Target, an ASCH domain-containing protein from Cyanophyceae: MVASNFKKQFAPLIESGQKQQTIRAPRKNRHAIAGETIQIYTGMRTKACTKLIAPDPLCVASLKIKIDGSEVSIEGVFLNELERQRLAIADGFDSYDKLASFFEPRMPFEGVLIAWGEWGPYWTAF

Starting nanobody (VHH), numbered sequentially along the chain: QVQLQESGGGLVQAGGSLRLSCAVSGISVSLLETYWYRQAPGKQRELVAIIYKSGGTWYADSAKGRFTISRDNTKNTVYLQMDNLKPEDTAVYYCNALYLRRDYWGQGTQVTVSS

The two are predicted to dock like this:
């Protein structure tokens, strides 16, 4: 069971089911893998801590992702323009430009795409 | 073998409504993530609405509150109900479906909204 904290700006999108994935940097302790449950919070380790989804959803995908400017790859497969747009929308951004701006200070970015729920964008086919 | 055919476009006065249909053959719509795009003359194609395999939906800001995407598995068809149409909604509307890593496109249907 893995806990994940989210910025308040994403909380409504997660609660509505519009956002069913997150992109995280690598860490020493592994991220969730498919079949594990994920605890999803905002305000972790504060008095404002709120669980955003109950019951805890299952992780349905945990995939390597790289983001560098307009180049995005998932498990080594480069995304075309349409796929980048879909990635951004699934991650809670209005456009790929908005997602890229969010990650720009950390580019080139390498990390993990983690998805839950009944979300089923094309990368569940990997 | 997978084919998408849009219909339901036409000329309508501002404030009016249209329902677009995307009839799918060769695969069940329940296996698809389906999109409506539109492209006005001289503009880039823009995404309008999504219906996911789960039945969840997403709308662009320009469409929220006015457009509704839906799916009928028995007719194997995805719909876009467009209400309170405005002249800026004038465009060719395209149905696009994603199955595994393959995109399928319809030929488009013209929507013209007169003032």
């Amino acid at each position: 069971m893995v806990a994940s904290n989210f910025k308040k700006q994403f909380a409504p999108l997660i609660e509505s089911g519009q956002k069913q994935q997150t992109i995280r940097a690598p860490r020493k302790n592994r991220h969730a893998i498919a079949g594990e449950t994920i605890q999803i919070y905002t305000g972790m380790r504060t008095k404002a801590c709120t669980k955003l989804i109950a019951p805890d959803p299952l992780c349905v995908a945990s995939l390597k992702i790289k983001i560098d400017g307009s180049e995005v790859s998932i498990e080594g497969v480069f995304l075309n323009e349409l796929e980048r747009q879909r990635l951004a929308i699934a991650d809670g951004f209005d456009s790929y430009d908005k997602l890229a701006s969010f990650f720009e200070p950390r580019m080139p970015f390498e990390g993990v795409l983690i998805a839950w729920g009944e979300w089923g964008p094309y990368w569940t086919a990997f | 073998q997978v084919q998408l055919q849009e219909s339901g476009g036409g000329l309508v006065q501002a404030g009016g409504s249209l329902r677009l249909s995307c009839a799918v053959s060769g695969i069940s719509v329940s296996l698809l993530e389906t999109y409506w795009y539109r492209q006005a003359p001289g503009k880039q194609r823009e995404l309008v609405a999504i219906i996911y395999k789960s039945g969840g939906t997403w709308y662009a800001d320009s469409a929220k509150g006015r457009f509704t995407i839906s799916r009928d598995n028995t007719k194997n068809t995805v719909y876009l109900q467009m209400d309170n149409l405005k002249p800026e909604d004038t465009a060719v509307y395209y149905c696009n479906a994603l199955y595994l890593r393959r995109d399928y496109w319809g030929q488009g249907t013209q929507v013209t909204v007169s003032s």

Nothing was measured; every structure and outcome below is a computed prediction.

## Round 1: Glu33Tyr and Trp58Ile

The binder received Glu33Tyr in CDR1 and Trp58Ile in CDR2. Glu33 had rested against target Pro121, and Trp58 against target Gln18 and Ile89. Versus the starting design, the variant was predicted to bind worse, and it was dropped.

Tyr33 touched target Glu118 and Pro121, Ile58 kept the tryptophan's partners, and binder Tyr52 and Ser54 gained contacts with target Glu118. These contacts did not explain the decline.

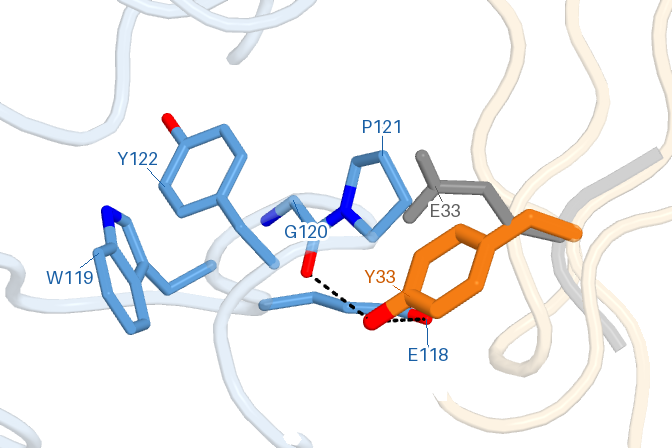
Glu33Tyr, with the old side chain in gray, the new one in orange and target Glu118 to Tyr122 in blue. Each close-up shows one of several predicted models, with close polar atoms joined by dashes; only those that persist from model to model count as bonds in the text.

## Round 2: Leu100Phe and Arg101Phe

Leu100Phe and Arg101Phe put adjacent aromatic rings into the binder's CDR3. Leu100 had only grazed target Ala125, while Arg101 had formed a salt bridge with target Glu83 and leaned on target Phe126. With these substitutions, the binder was predicted to hold the target far less tightly.

No reliable binding arrangement emerged, and the starting design stayed. Phenylalanine cannot pair with a carboxylate, so the lost salt bridge was a plausible cause, although neither substitution was tested alone.

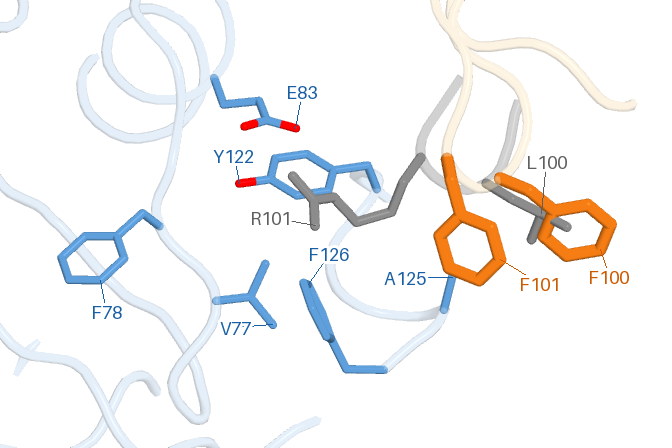
Arg101Phe and Leu100Phe laid onto the earlier pose, near target Glu83, Ala125 and Phe126.

## Round 3: Glu33Gln and Trp58Arg

Glu33Gln removed a binder charge beside target Pro121, and Trp58Arg replaced the ring lying against target Gln18 and Ile89. The pair severely compromised predicted affinity and was discarded.

The binder could not be placed with confidence. A flexible, charged arginine may have covered the hydrophobic target Ile89 poorly, but Glu33Gln could also have contributed.

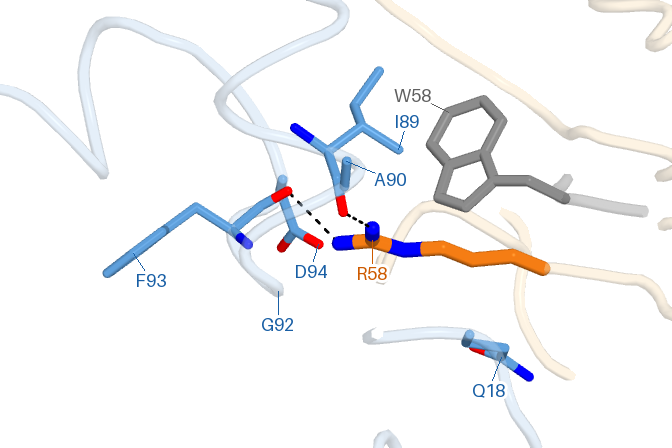
Trp58Arg beside target Gln18, Ile89 and Asp94.

## Round 4: Tyr35Phe and Arg101Lys

Tyr35Phe and Arg101Lys were both chemically conservative. Binder Tyr35, in CDR1, had lain against target Arg86 and hydrogen-bonded to it, while binder Arg101 had paired with target Glu83. Introducing the substitutions greatly decreased computed affinity, and neither was kept.

The modelled complex was too uncertain to read contacts from. Phenylalanine lacks tyrosine's hydrogen-bonding hydroxyl, and lysine lacks arginine's reach and flat guanidinium group. Either difference might have mattered, even with ring and charge preserved.

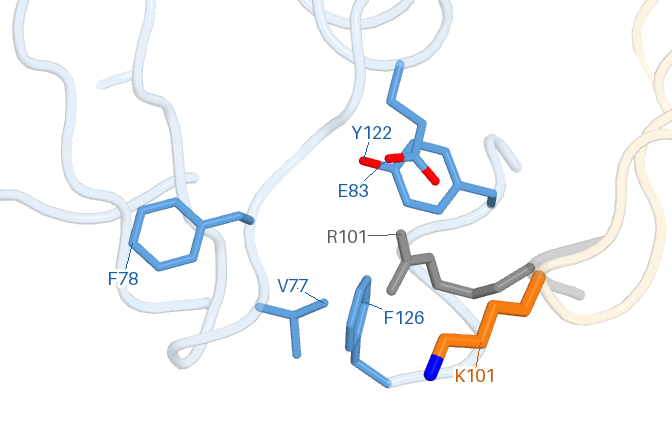
Arg101Lys laid onto the earlier pose, near target Phe78, Glu83 and Phe126.

## Round 5: Lys53Pro and Arg101Ser

Lys53Pro changed a CDR2 residue that had just brushed target Thr124, and Arg101Ser shortened the binder's partner for target Glu83 and Phe126. The prediction was that binding would be badly compromised if both were made, so the starting design remained.

No dependable complex was obtained. Serine is uncharged and was probably too short to reach target Glu83, while proline may have distorted CDR2 by restricting its backbone.

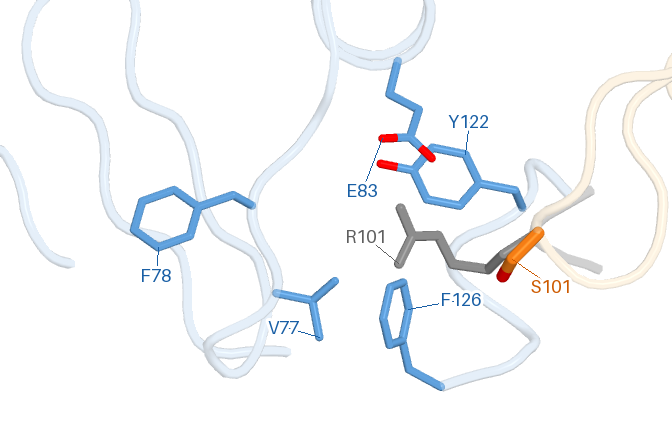
Arg101Ser superimposed on the earlier pose, with target Glu83 and Phe126.

## Round 6: Tyr35Trp and Arg101Tyr

Tyr35Trp enlarged the binder ring against target Arg86, and Arg101Tyr replaced the arginine facing target Glu83. Versus the best design so far, this variant was expected to bind far worse, and it was set aside.

Its position on the target was unresolved. Tryptophan may have fitted poorly where tyrosine had bonded, and Tyr101 could offer a hydrogen bond but no positive charge.

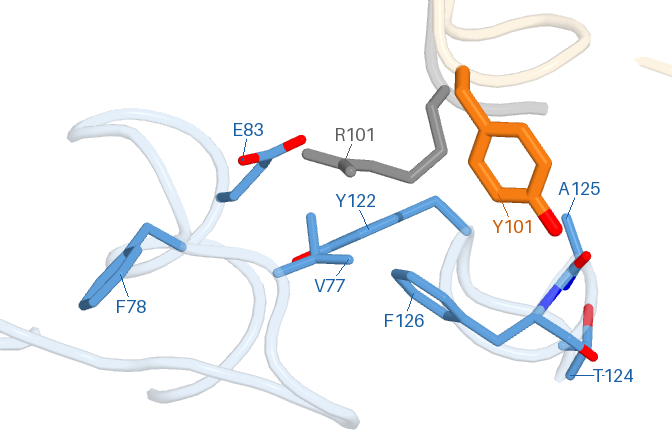
Arg101Tyr laid onto the earlier pose, near target Glu83, Tyr122 and Phe126.

## Round 7: Arg101Phe and Asp103Tyr

Arg101Phe and Asp103Tyr exchanged charged CDR3 residues for aromatics. Arg101 had formed a salt bridge with target Glu83, and Asp103 with target Arg86. With both substitutions, the modelled binder appeared to bind far less tightly, and it was not pursued.

It had no clear docking position. These opposite charges on the target helix probably favored complementary charges, which neutral rings could not supply.

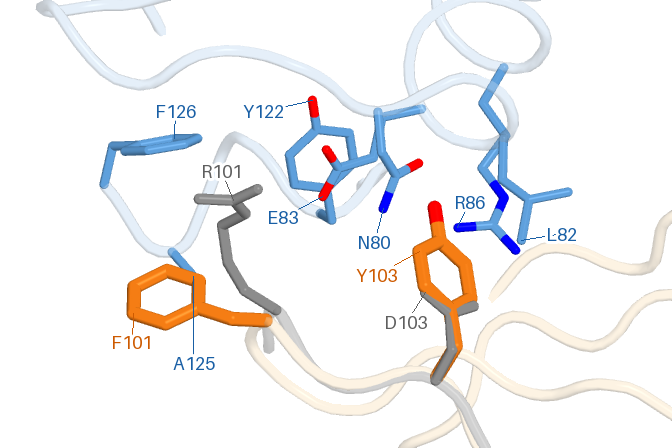
Arg101Phe and Asp103Tyr laid onto the earlier pose, near target Leu82, Glu83 and Arg86.

## Round 8: Val29Ala and Glu33Gln

Val29Ala and Glu33Gln both lay in CDR1, where Val29 had made no consistent target contact and Glu33 had touched target Pro121. The pair compromised predicted affinity and was dropped.

Neither new residue held a lasting contact, and the binder shifted. Its Tyr37 gained a hydrogen bond to target Arg86, and its Tyr52 and Lys53 met target Gln18 and Glu118, respectively. However, binder Tyr35 lost target Arg86, and binder Arg101 lost its salt bridge to target Glu83. The new contacts apparently did not repay those losses.

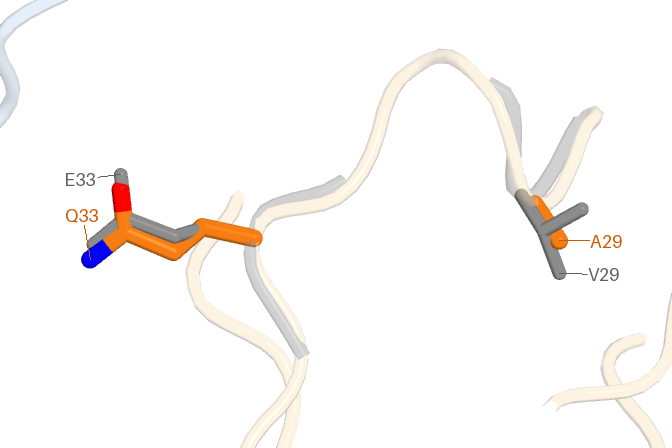
Glu33Gln and Val29Ala, with the old binder laid onto the new pose and no target residue close enough to draw.

## Round 9: Tyr35Leu and Leu100Met

Tyr35Leu replaced the binder tyrosine bonded to target Arg86, and Leu100Met altered a glancing contact with target Ala125. Introducing them sharply decreased predicted affinity, leaving the starting design in place.

No trustworthy arrangement was found. Leucine has neither a ring nor a hydroxyl to offer target Arg86, which made Tyr35Leu the likelier cause, though it was not isolated.

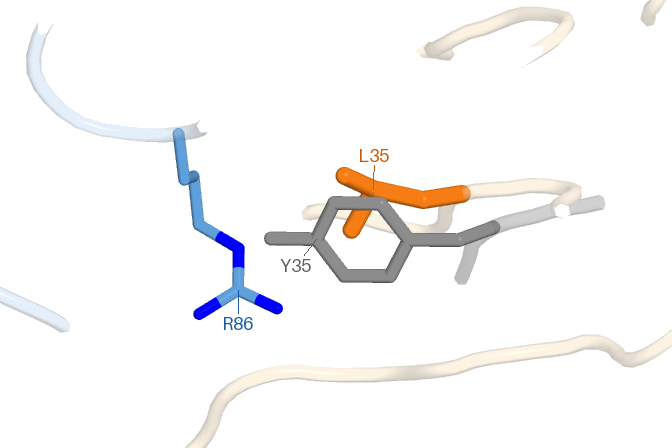
Tyr35Leu beside target Arg86.

## Round 10: Trp58Tyr and Leu98Tyr

Trp58Tyr put a smaller aromatic at the CDR2 position touching target Gln18 and Ile89. Leu98Tyr changed a CDR3 residue that had scarcely reached target Arg86. The prediction indicated that binding would be improved if both were made, and this variant became the best design so far.

Tyr58 kept the tryptophan's partners. Tyr98 lay against target Glu83 and Arg86 and hydrogen-bonded to that glutamate, while binder Leu47 lost contact with target Gln85. Tyrosine's longer reach and polar tip plausibly suited the charged helix better than leucine had, but the gain belonged to the pair.

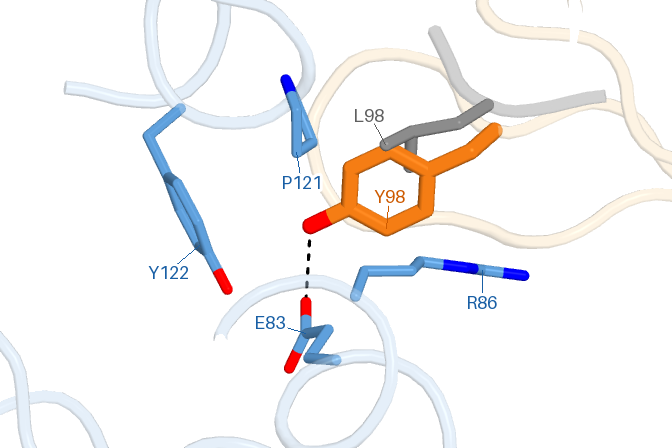
Leu98Tyr among target Glu83, Arg86, Pro121 and Tyr122.

## Round 11: Tyr52Phe and Lys53Arg

Tyr52Phe and Lys53Arg were made in CDR2 of the round 10 design. Tyr52 had rested on target Pro121, and Lys53 had lightly touched target Thr124. Versus that design, the variant was predicted to bind better, and both substitutions were carried forward.

Phe52 now sat against target Gln18 and Ala90. Arg53 lay along target Glu118, formed a salt bridge with it and hydrogen-bonded to the backbone of target Glu118 and Trp119. Binder Ser54 left target Glu118 to bond with the backbone of target Gly17. Target Asp94 gained a hydrogen bond from binder Tyr58 and was no longer near the like charge of binder Asp61. Arginine's ability to donate several hydrogen bonds and the less polar ring may together have seated CDR2 more favorably.

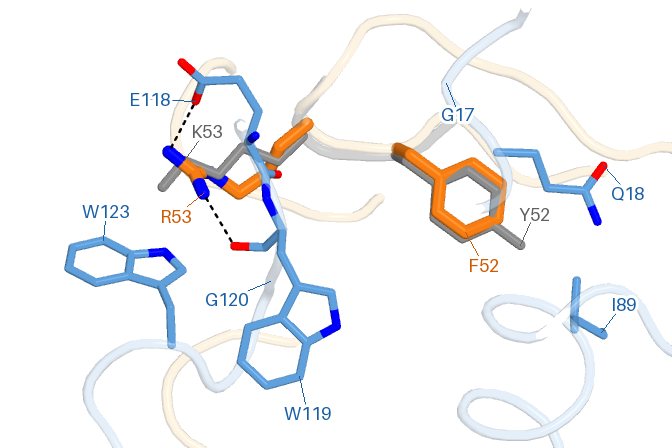
Lys53Arg and Tyr52Phe, with the old binder laid onto the new pose, near target Gln18, Glu118 and Trp119.

## Round 12: Arg53Phe and Leu100Val

Arg53Phe replaced the binder arginine engaging target Glu118 and Trp119, and Leu100Val shortened a residue skimming target Pro121, Thr124 and Ala125. With these substitutions, the binder was predicted to bind less tightly, so the round 11 design stayed.

Phe53 touched target Glu118 and Gly120 without the salt bridge or backbone bonds, while Val100 kept the same faint contacts. Binder Ser54 gained a hydrogen bond to target Gln20 but no longer nestled against target Gly17. Losing the arginine's polar interactions seemed the likeliest cost.

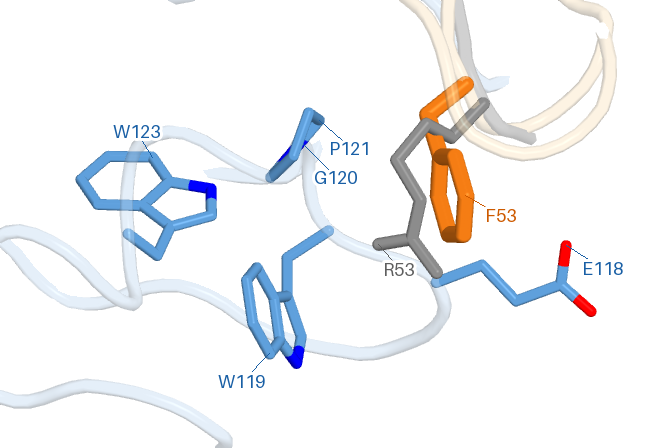
Arg53Phe beside target Glu118, Trp119 and Gly120.

## Round 13: Ser54Gly and Tyr58Arg

Ser54Gly and Tyr58Arg both altered CDR2. Ser54 had bonded to the backbone of target Gly17, and Tyr58 had covered target Gln18 and Ile89 while bonding to target Asp94. The pair heavily compromised computed affinity and was discarded.

The binder shifted, and Gly54 only grazed target Glu118. Arg58 touched target Ile89 and bonded to its backbone, but formed no salt bridge with target Asp94. Binder Arg53 also lost part of its hold on target Glu118 and Trp119, suggesting that the replaced residues had helped position the loop.

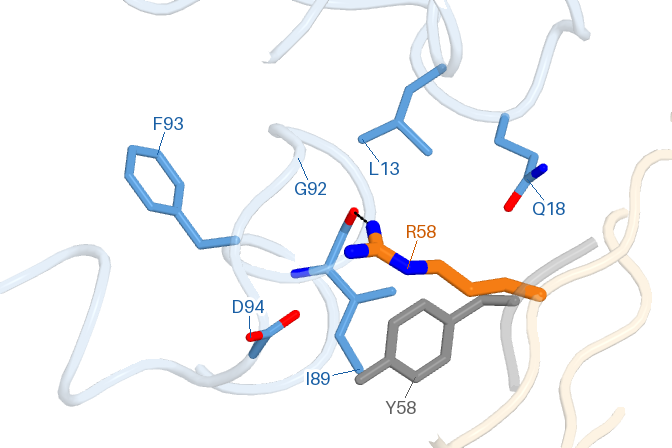
Tyr58Arg near target Gln18, Ile89 and Asp94.

## Round 14: Ile50Ala and Tyr58Arg

Ile50Ala and Tyr58Arg changed the CDR2 side chains that had pressed against target Ile89. Introducing them into the binder greatly decreased its predicted affinity, and neither was retained.

The complex could not be modelled with confidence. Trimming the isoleucine and removing the ring probably stripped away the nonpolar surface that had matched target Ile89.

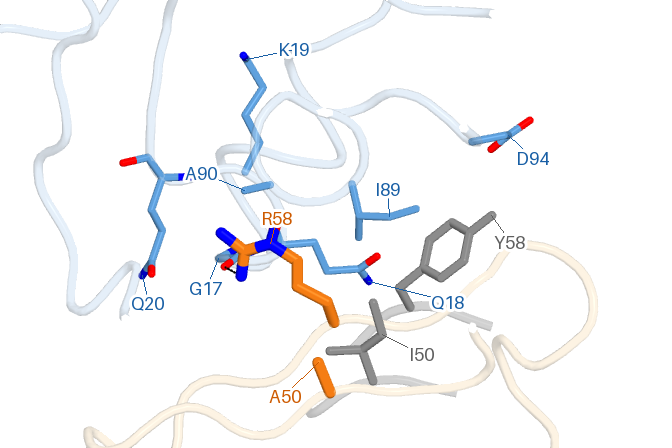
Tyr58Arg and Ile50Ala near target Gln18, Ile89, Ala90 and Asp94.

## Round 15: Tyr58Ser and Arg101Gln

Tyr58Ser removed the binder ring over target Gln18 and Ile89. Arg101Gln replaced a residue that by now paired with target Glu83, bonded to the backbone of target Phe78 and touched target Ala125. Binding was expected to be severely compromised if both were made, and the round 11 design remained.

The binder's placement was uncertain. Both replacements could form hydrogen bonds, but that apparently did not make up for the missing ring and charge.

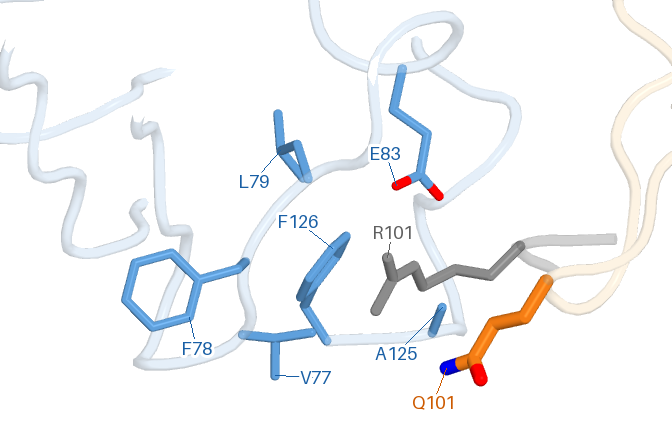
Arg101Gln laid onto the earlier pose, near target Phe78, Glu83 and Ala125.

## Round 16: Tyr35His and Ser54Asp

Tyr35His changed the binder ring bonded to target Arg86, and Ser54Asp put an acid where serine had met target Gly17. Versus the best design so far, the variant was predicted to bind far worse, and it was dropped.

No reliable contacts could be assigned. Histidine may have been too short to reproduce tyrosine's hydrogen bond, and Asp54 may have been repelled by nearby target Glu118.

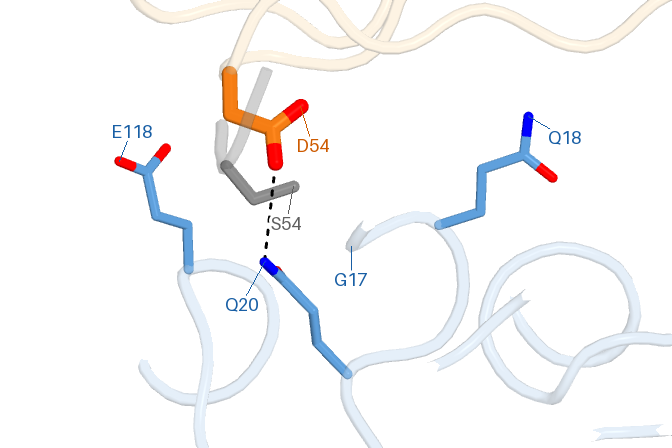
Ser54Asp among target Gly17, Gln18, Gln20 and Glu118.

## Final design

The best design overall came from round 11 and carried Tyr52Phe, Lys53Arg, Trp58Tyr and Leu98Tyr. It was predicted to bind far better than the starting nanobody, with a confidently modelled interface.

Final sequence: QVQLQESGGGLVQAGGSLRLSCAVSGISVSLLETYWYRQAPGKQRELVAIIFRSGGTYYADSAKGRFTISRDNTKNTVYLQMDNLKPEDTAVYYCNAYYLRRDYWGQGTQVTVSS

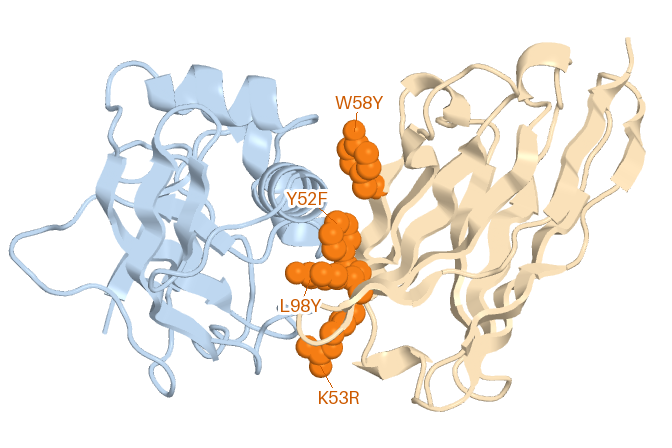
The final complex, with the target in pale blue, the binder in pale orange and side chains that differ from the start as orange spheres.

## What the predictions favored

Around target Glu83 and Arg86, the predictions favored complementary charges supported by hydrogen bonds. Binder Arg101 and Tyr98 engaged the glutamate, while binder Tyr35, Asn96 and Asp103 engaged the arginine.

At target Gln18, Ile89 and Ala90, they favored a nonpolar and aromatic face made of binder Ile50, Phe52 and Tyr58, the last also bonding to target Asp94. Alongside it, they favored arginine at binder position 53, for target Glu118 and the adjoining backbone, and a small, neutral, polar serine at 54, for target Gly17.

They argued against replacing binder Tyr35 or Arg101, since every such variant fared far worse, even with similar side chains. Also disfavored were variants with a non-aromatic residue at binder position 58, alanine at 50, phenylalanine or proline at 53, glycine or aspartate at 54, or a replacement for Glu33 or Asp103. All substitutions came in pairs, so these preferences remained inferences, best supported at binder positions 35, 58 and 101.